The target, an anti-anti-sigma factor from Actinoplanes, posed a problem of mixed chemistry. Its site combined hydrophobic helical surfaces with loops bearing both acidic and basic side chains. A binder had to cover the nonpolar groups without stranding a charge away from water or a suitable partner.

Target sequence: MSSGDDTSLGVSGTFRLHLQAGDVVPGGPVPLILGGELDRVEADRLLAAITVLVREHPGRPIALDAGRLMFLDSGGVRALLGCQQFAEAAGSRLSIVAAGPIVHQVLEITGLLEIFGSPVEVLPER

Starting binder sequence: SREREELVEAIKRVIKRNKRLRELVEFFEEREGFSEEDLAEVLRLLVKSPELKKFREKGFGSQEFLFDLLDYLSYYVRRRRRRRQ

The two are predicted to dock like this:
Amino acid sequence: MSSGDDTSLGVSGTFRLHLQAGDVVPGGPVPLILGGELDRVEADRLLAAITVLVREHPGRPIALDAGRLMFLDSGGVRALLGCQQFAEAAGSRLSIVAAGPIVHQVLEITGLLEIFGSPVEVLPER
Amino acid sequence: SREREELVEAIKRVIKRNKRLRELVEFFEEREGFSEEDLAEVLRLLVKSPELKKFREKGFGSQEFLFDLLDYLSYYVRRRRRRRQ
Repeated sequence: MSSGDDTSLGVSGTFRLHLQAGDVVPGGPVPLILGGELDRVEADRLLAAITVLVREHPGRPIALDAGRLMFLDSGGVRALLGCQQFAEAAGSRLSIVAAGPIVHQVLEITGLLEIFGSPVEVLPER
Repeated sequence: SREREELVEAIKRVIKRNKRLRELVEFFEEREGFSEEDLAEVLRLLVKSPELKKFREKGFGSQEFLFDLLDYLSYYVRRRRRRRQ
């Protein structure tokens, strides 16, 4: 897990979605770590984070690590798709590189697994 | 809407009639935490249920059916977790 003074995007007890920007590896994608819950209420915070990363790292793909994301409903799926469309329109790309069981299952049954880069399914601990 | 209400009632019947689904839901309700693996298994079993096939085929489109299913599960999970707190 990377740490960063400028990467903590949400630590309040009133936010259910936790966002943390990871260290940018030279030549690699821009990581964003998702934890907690993603739904329609939290969608704007995700888009805001993606917007910042796209502007700070133009043209660089953004890699979502959703291995710690514990909850995802239809609003969360729509938020992910909207962020992907935004990133593509801005000349970037959004992928999901890791997902827990529920996010992986949702992507699989909706046919979106390939669109988000076929994330590695991770168990909740690790 | 009547179609969404019919889907919710069908989901409840599937859970009640399927031993594995009942066990997963009861185990989930008895624990103070939520297992992502259990929810994924519930989702998998519901998506494959023959009783829900007509909703998948009636022009809801597979995406709309799946979103309604996810929203049913999420509402159920959140309501039960708040009661335990």

This 85-residue minibinder met the site with its third and fifth helices. Each mutant was made from, and compared with, the best design so far, called the parent; all edits were in the binder. Every structure and effect described here was computed, and none was confirmed by experiment.

## Mutant 1: positions 37 and 67

Glu37Ile + Phe67Met scored below the parent. Binder Glu37, on helix 3, had only grazed target Pro101 and Leu123, while Phe67, on helix 5, had rested against target Ser74, Val77 and Arg78. The mutant could not be placed reliably on the target, so its contacts were unknown, and neither the lost charge nor the lost ring could be singled out.

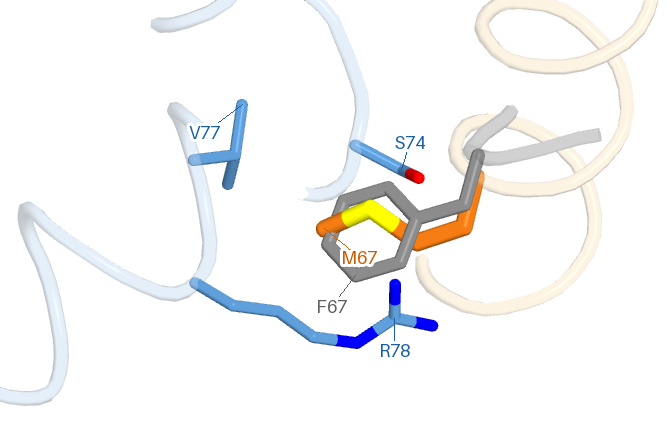
Phe67Met near target Ser74, Val77 and Arg78, with the old side chain in gray, the new one in orange and target residues in blue. Here and below, any dashes link polar atoms that lie close in one sampled model; a bond that most other predictions lack is treated as absent in the text.

## Mutant 2: position 74

Ser74Ala improved predicted binding and was carried forward. On helix 5, serine and alanine both packed against target Phe71. The edit removed only a hydroxyl, which probably left a better nonpolar match for the aromatic ring; alanine's greater preference for helices may also have helped.

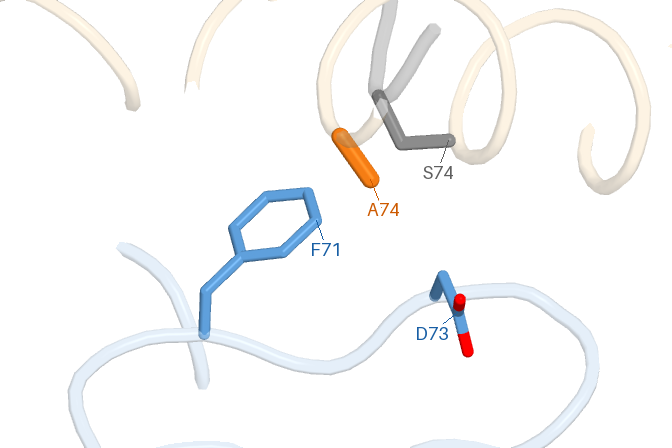
Ser74Ala beside target Phe71 and Asp73.

## Mutant 3: positions 36 and 74

Glu36Tyr + Ala74Arg was predicted to destabilize the complex severely. In the parent, Glu36 on helix 3 had touched target Ile102, and Ala74 had met target Phe71. No dependable binding mode emerged for the mutant. Both replacements were bulkier, so crowding at either position was plausible.

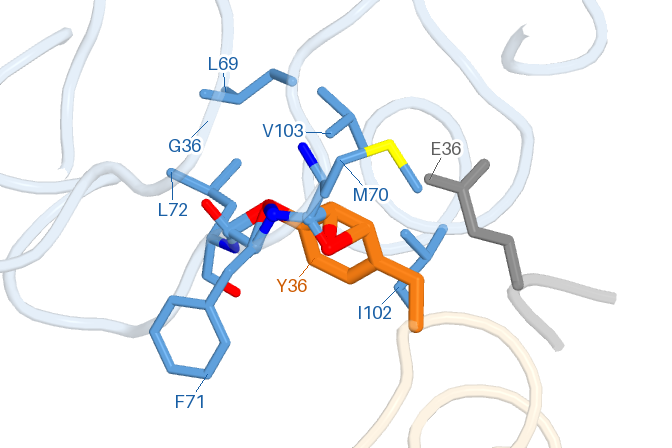
Glu36Tyr among target Leu69, Met70, Phe71, Leu72 and Ile102.

## Mutant 4: positions 43 and 73

With Leu43Ser + Leu73Arg, the modelled interaction got much weaker. Binder Leu43 had reached from helix 3 to target Ile102, Gln105, Val106 and Ile109, whereas Leu73 on helix 5 had merely brushed target Phe71. The mutant's placement was uncertain. Serine probably left the hydrophobic patch poorly covered, although the new charge could also have contributed.

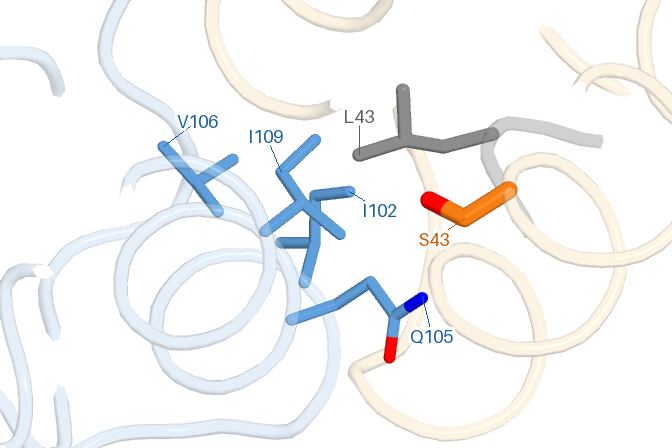
Leu43Ser laid onto the parent's pose, with target Ile102, Gln105, Val106 and Ile109.

## Mutant 5: position 74

Ala74Val scored far below the parent. Alanine's contact with target Phe71 gave way to a complex with no well-defined arrangement. Because this edit came alone, it showed that more hydrophobic bulk was no advantage here. Valine's branched side chain was probably too large for the space, and it also suits helices less well.

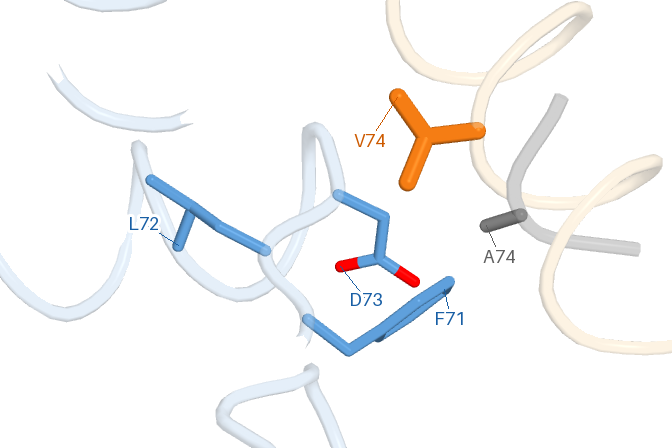
Ala74Val with target Phe71, Leu72 and Asp73.

## Mutant 6: position 84

Predicted binding was reduced by Arg84Ser. Near the end of helix 5, neither arginine nor serine kept a consistent contact with the target, so the contacts did not explain the loss.

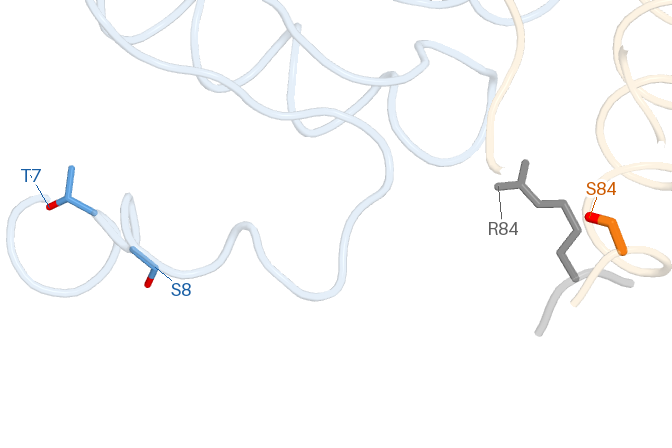
Arg84Ser with target Thr7 and Ser8.

## Mutant 7: positions 67 and 70

Phe67Leu + Leu70Tyr sharply reduced predicted binding. Binder Phe67 had covered target Ser74, Val77 and Arg78, and Leu70, a turn farther along helix 5, had fitted against target Asp73 and Val106. The mutant yielded no trustworthy geometry. Tyrosine's large ring and hydroxyl may have fitted badly where leucine had sat, but this pair did not separate the edits.

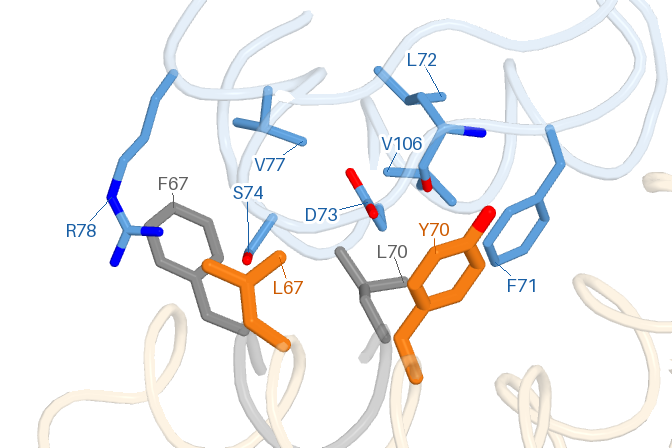
Phe67Leu + Leu70Tyr laid onto the parent's pose, with target Asp73, Ser74, Val77, Arg78 and Val106.

## Mutant 8: position 36

Glu36Asp made the modelled interaction far weaker. Glutamate had packed against target Ile102; with aspartate, the binder could no longer be positioned with confidence. The edit kept the charge but removed a methylene, perhaps costing nonpolar contact and holding the carboxylate in less favorable surroundings.

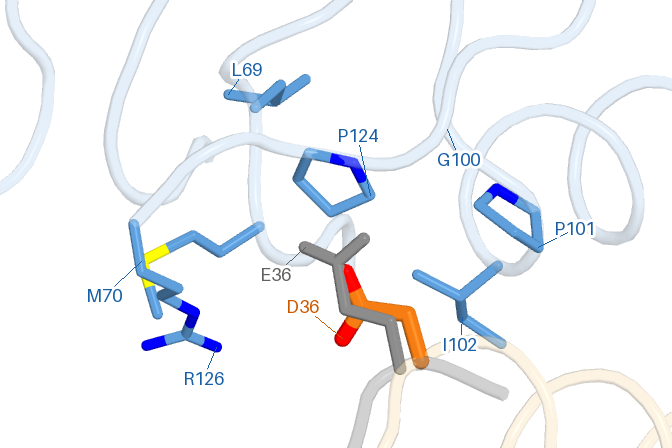
Glu36Asp near target Leu69, Met70, Gly100, Pro101, Ile102 and Pro124.

## Mutant 9: positions 36 and 66

Glu36Gln + Leu66Ala was predicted to stabilize the complex, and this mutant became the parent. Where glutamate had touched only target Ile102, glutamine also reached Met70, Gly100, Pro101 and Pro124, and hydrogen-bonded to the Ile102 backbone. A neutral amide plausibly tolerated this largely nonpolar setting better than a carboxylate.

On helix 5, Ala66 kept leucine's contacts with target Ile109 and Thr110. Binder Gln63 and Phe67 now met Thr110 too, Gln63 with a hydrogen bond to its backbone, suggesting that the smaller side chain allowed a closer approach. Binder Arg78 lost its salt bridge to target Glu37. The gain could not be assigned to either edit alone.

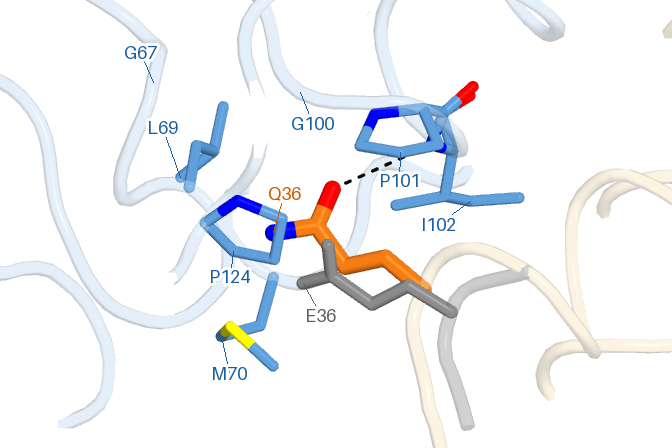
Glu36Gln with target Met70, Gly100, Pro101, Ile102 and Pro124.

## Mutant 10: positions 39 and 42

Leu39Gln + Val42Ala, both on helix 3, scored below the parent. Gln39 retained leucine's contact with target Ile102 and added a hydrogen bond to the backbone of target Met70. Position 42 had no lasting target contact before or after. Elsewhere, binder Glu64 gained a salt bridge to target Arg78, while binder Arg78 lost one to target Asp73, and binder Gln63 and Leu73 lost packing. These trades gave no clear explanation, though trimming valine might have loosened the binder's own fold.

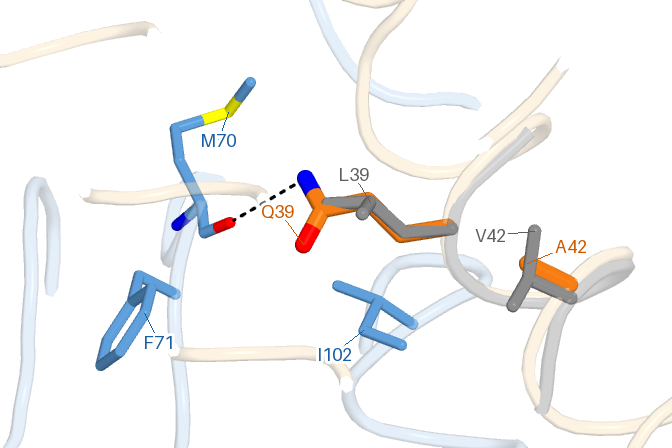
Leu39Gln + Val42Ala with target Met70, Phe71 and Ile102.

## Mutant 11: positions 40 and 74

A large drop in predicted binding followed Ala40Met + Ala74Leu. Binder Ala40, on helix 3, had lain against target Pro101, Ile102 and Gln105, and Ala74 against target Phe71. The mutant's orientation remained unresolved. Given the valine result, leucine at 74 might alone have explained the loss, leaving methionine's effect unknown.

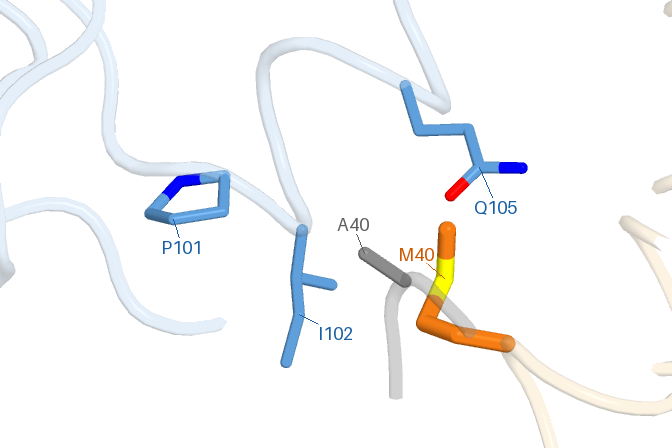
Ala40Met facing target Pro101, Ile102 and Gln105.

## Mutant 12: positions 37 and 70

Glu37Asp + Leu70Lys was predicted to destabilize the complex greatly. Binder Glu37 had touched target Pro101, and Leu70 had packed against target Asp73 and Val106. No reliable new contacts could be read. Lysine might have paired with Asp73, but the cost of burying a charge beside Val106 could have outweighed that. The shortened acid at 37 also remained a possible cause.

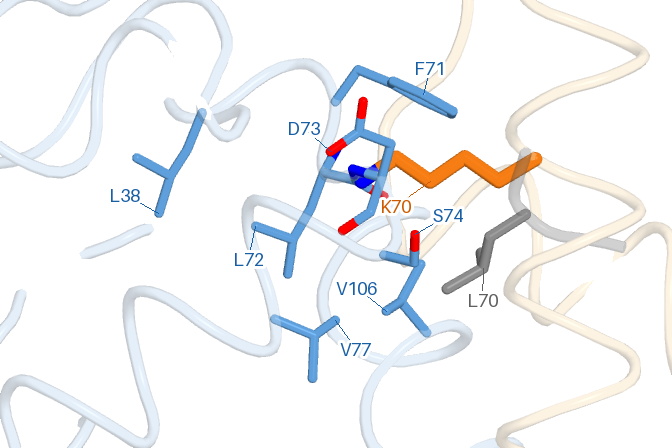
Leu70Lys laid onto the parent's pose, with target Phe71, Leu72, Asp73, Val77 and Val106.

## Mutant 13: positions 39 and 70

With Leu39Gln + Leu70Ile, the modelled interaction got stronger, and both edits were kept. Binder Ile70 preserved the contacts with target Asp73 and Val106 and added Ile109. Gln39 touched target Ile102, as leucine had. Binder Gln36 left target Met70, Gly100 and Pro124 for Glu125, forming a backbone hydrogen bond, and binder Asp71 gained packing against target Ser74. Since Leu39Gln had also appeared in a lower-scoring mutant, isoleucine's wider hydrophobic contact was the likelier source of the gain, though it was never tested alone.

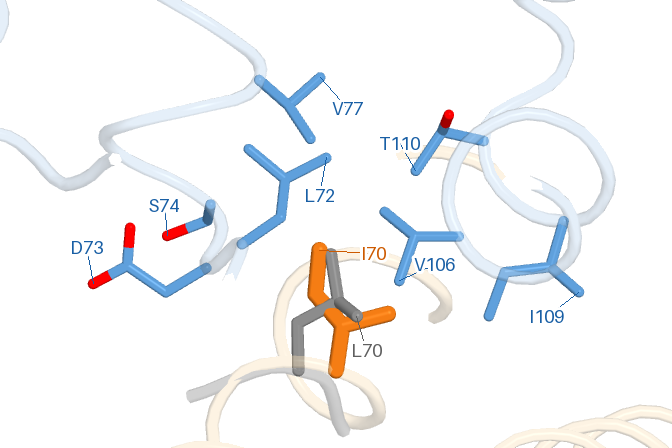
Leu70Ile with target Asp73, Val77, Val106, Ile109 and Thr110.

## Mutant 14: position 71

Asp71Glu scored far below the parent. From helix 5, aspartate had hydrogen-bonded to both the side chain and backbone of target Ser74, despite the like charge of target Asp73 nearby. Glutamate kept the side-chain bond and that unfavorable neighbor but lost the backbone bond. Binder Gln36 also shifted from target Glu125 toward Leu69 and Met70, and Ala40 lost target Gln105. The extra methylene probably spoiled a precise hydrogen-bonding geometry.

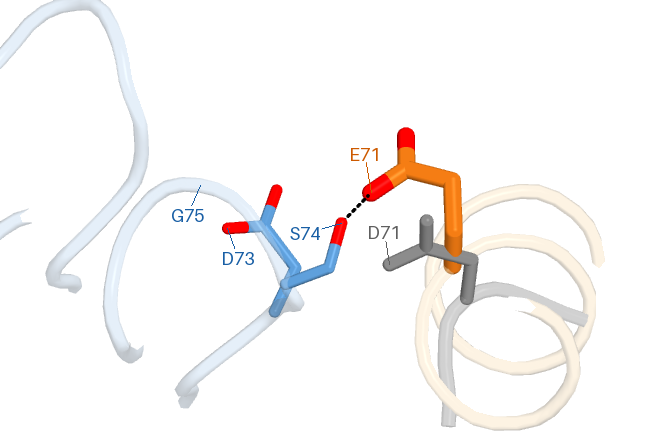
Asp71Glu beside target Asp73, Ser74 and Gly75.

## Mutant 15: positions 36 and 39

Gln36Val + Gln39Arg reduced predicted binding. Val36 kept target Pro101 and Ile102 and added Met70 and Pro124, but lost the contact and backbone hydrogen bond with Glu125. Arg39 still touched target Ile102 and gained a hydrogen bond to the Met70 backbone. The lost bond, or a charge placed beside a hydrophobic residue, may have outweighed these additions.

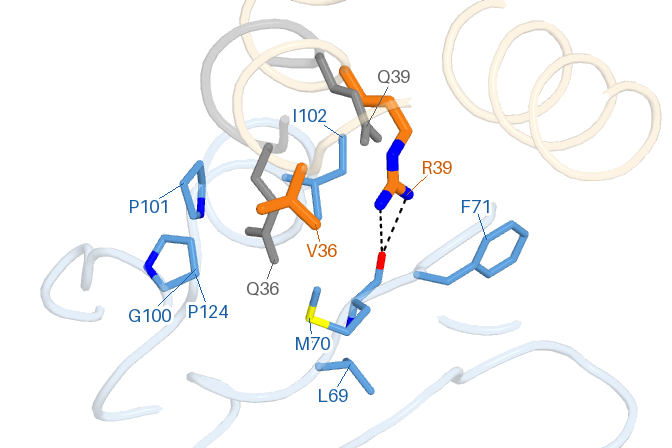
Gln36Val + Gln39Arg with target Met70, Pro101, Ile102 and Pro124.

## Mutant 16: positions 67 and 79

Phe67Leu + Arg79Glu left predicted binding essentially unchanged, and the parent was retained. Leu67 kept phenylalanine's contacts with target Ser74, Val77 and Thr110, giving up only Arg78. Position 79, also on helix 5, stayed out of regular contact with either charge. An aromatic ring at 67 thus seemed dispensable, which pointed toward tyrosine as the main problem in mutant 7, although the parents differed.

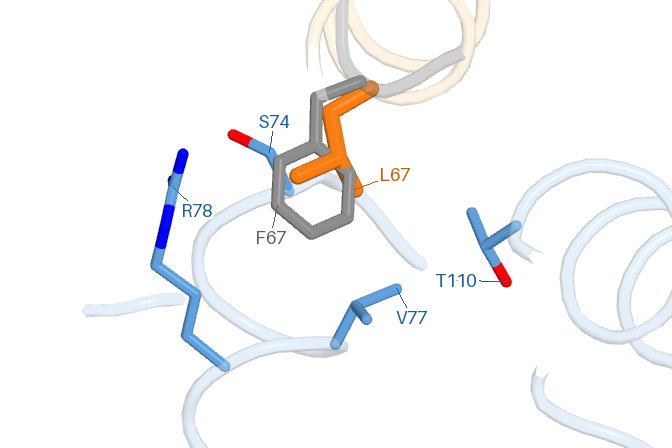
Phe67Leu against target Ser74, Val77, Arg78 and Thr110.

## What the predictions favored

The best design was mutant 13, carrying Glu36Gln + Leu39Gln + Leu66Ala + Leu70Ile + Ser74Ala. It scored far above the starting binder, with a confidently modelled interface.

Final binder sequence: SREREELVEAIKRVIKRNKRLRELVEFFEEREGFSQEDQAEVLRLLVKSPELKKFREKGFGSQEFAFDLIDYLAYYVRRRRRRRQ

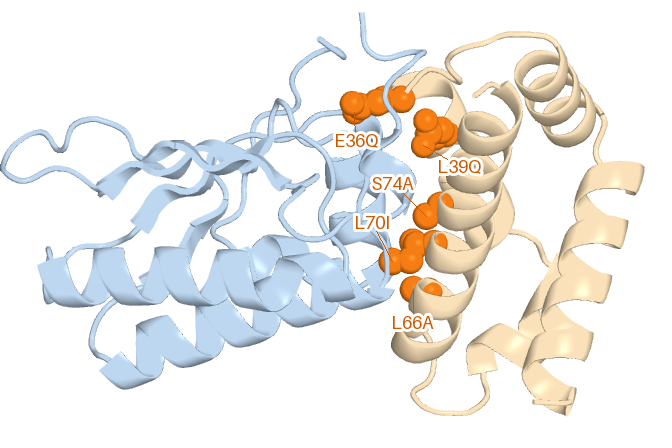
The whole final complex, with the target in pale blue, the binder in pale orange and side chains that differ from the start as orange spheres.

The predictions favored aliphatic coverage of the target helix bearing Ile102, Val106, Ile109 and Thr110, supplied by binder Leu43, Val47, Ala66 and Ile70. Binder position 67 accommodated phenylalanine or leucine against target Val77. Near target Pro101 and Ile102, the best design used neutral glutamines at 36 and 39 and alanine at 40, though none was tested alone. At the rim, binder Arg44 hydrogen-bonded to target Gln105, and binder Arg78 and Arg81 paired with target Glu37, with Arg78 also reaching target Asp39.

The clearest modelled preferences concerned size and reach: alanine at binder position 74 against target Phe71, and aspartate at 71 to engage both the backbone and side chain of target Ser74. Single edits argued against valine at 74, glutamate at 71, aspartate at 36 and serine at 84. Paired edits cautioned, less conclusively, against larger residues at 74, tyrosine or lysine at 70, and serine at 43.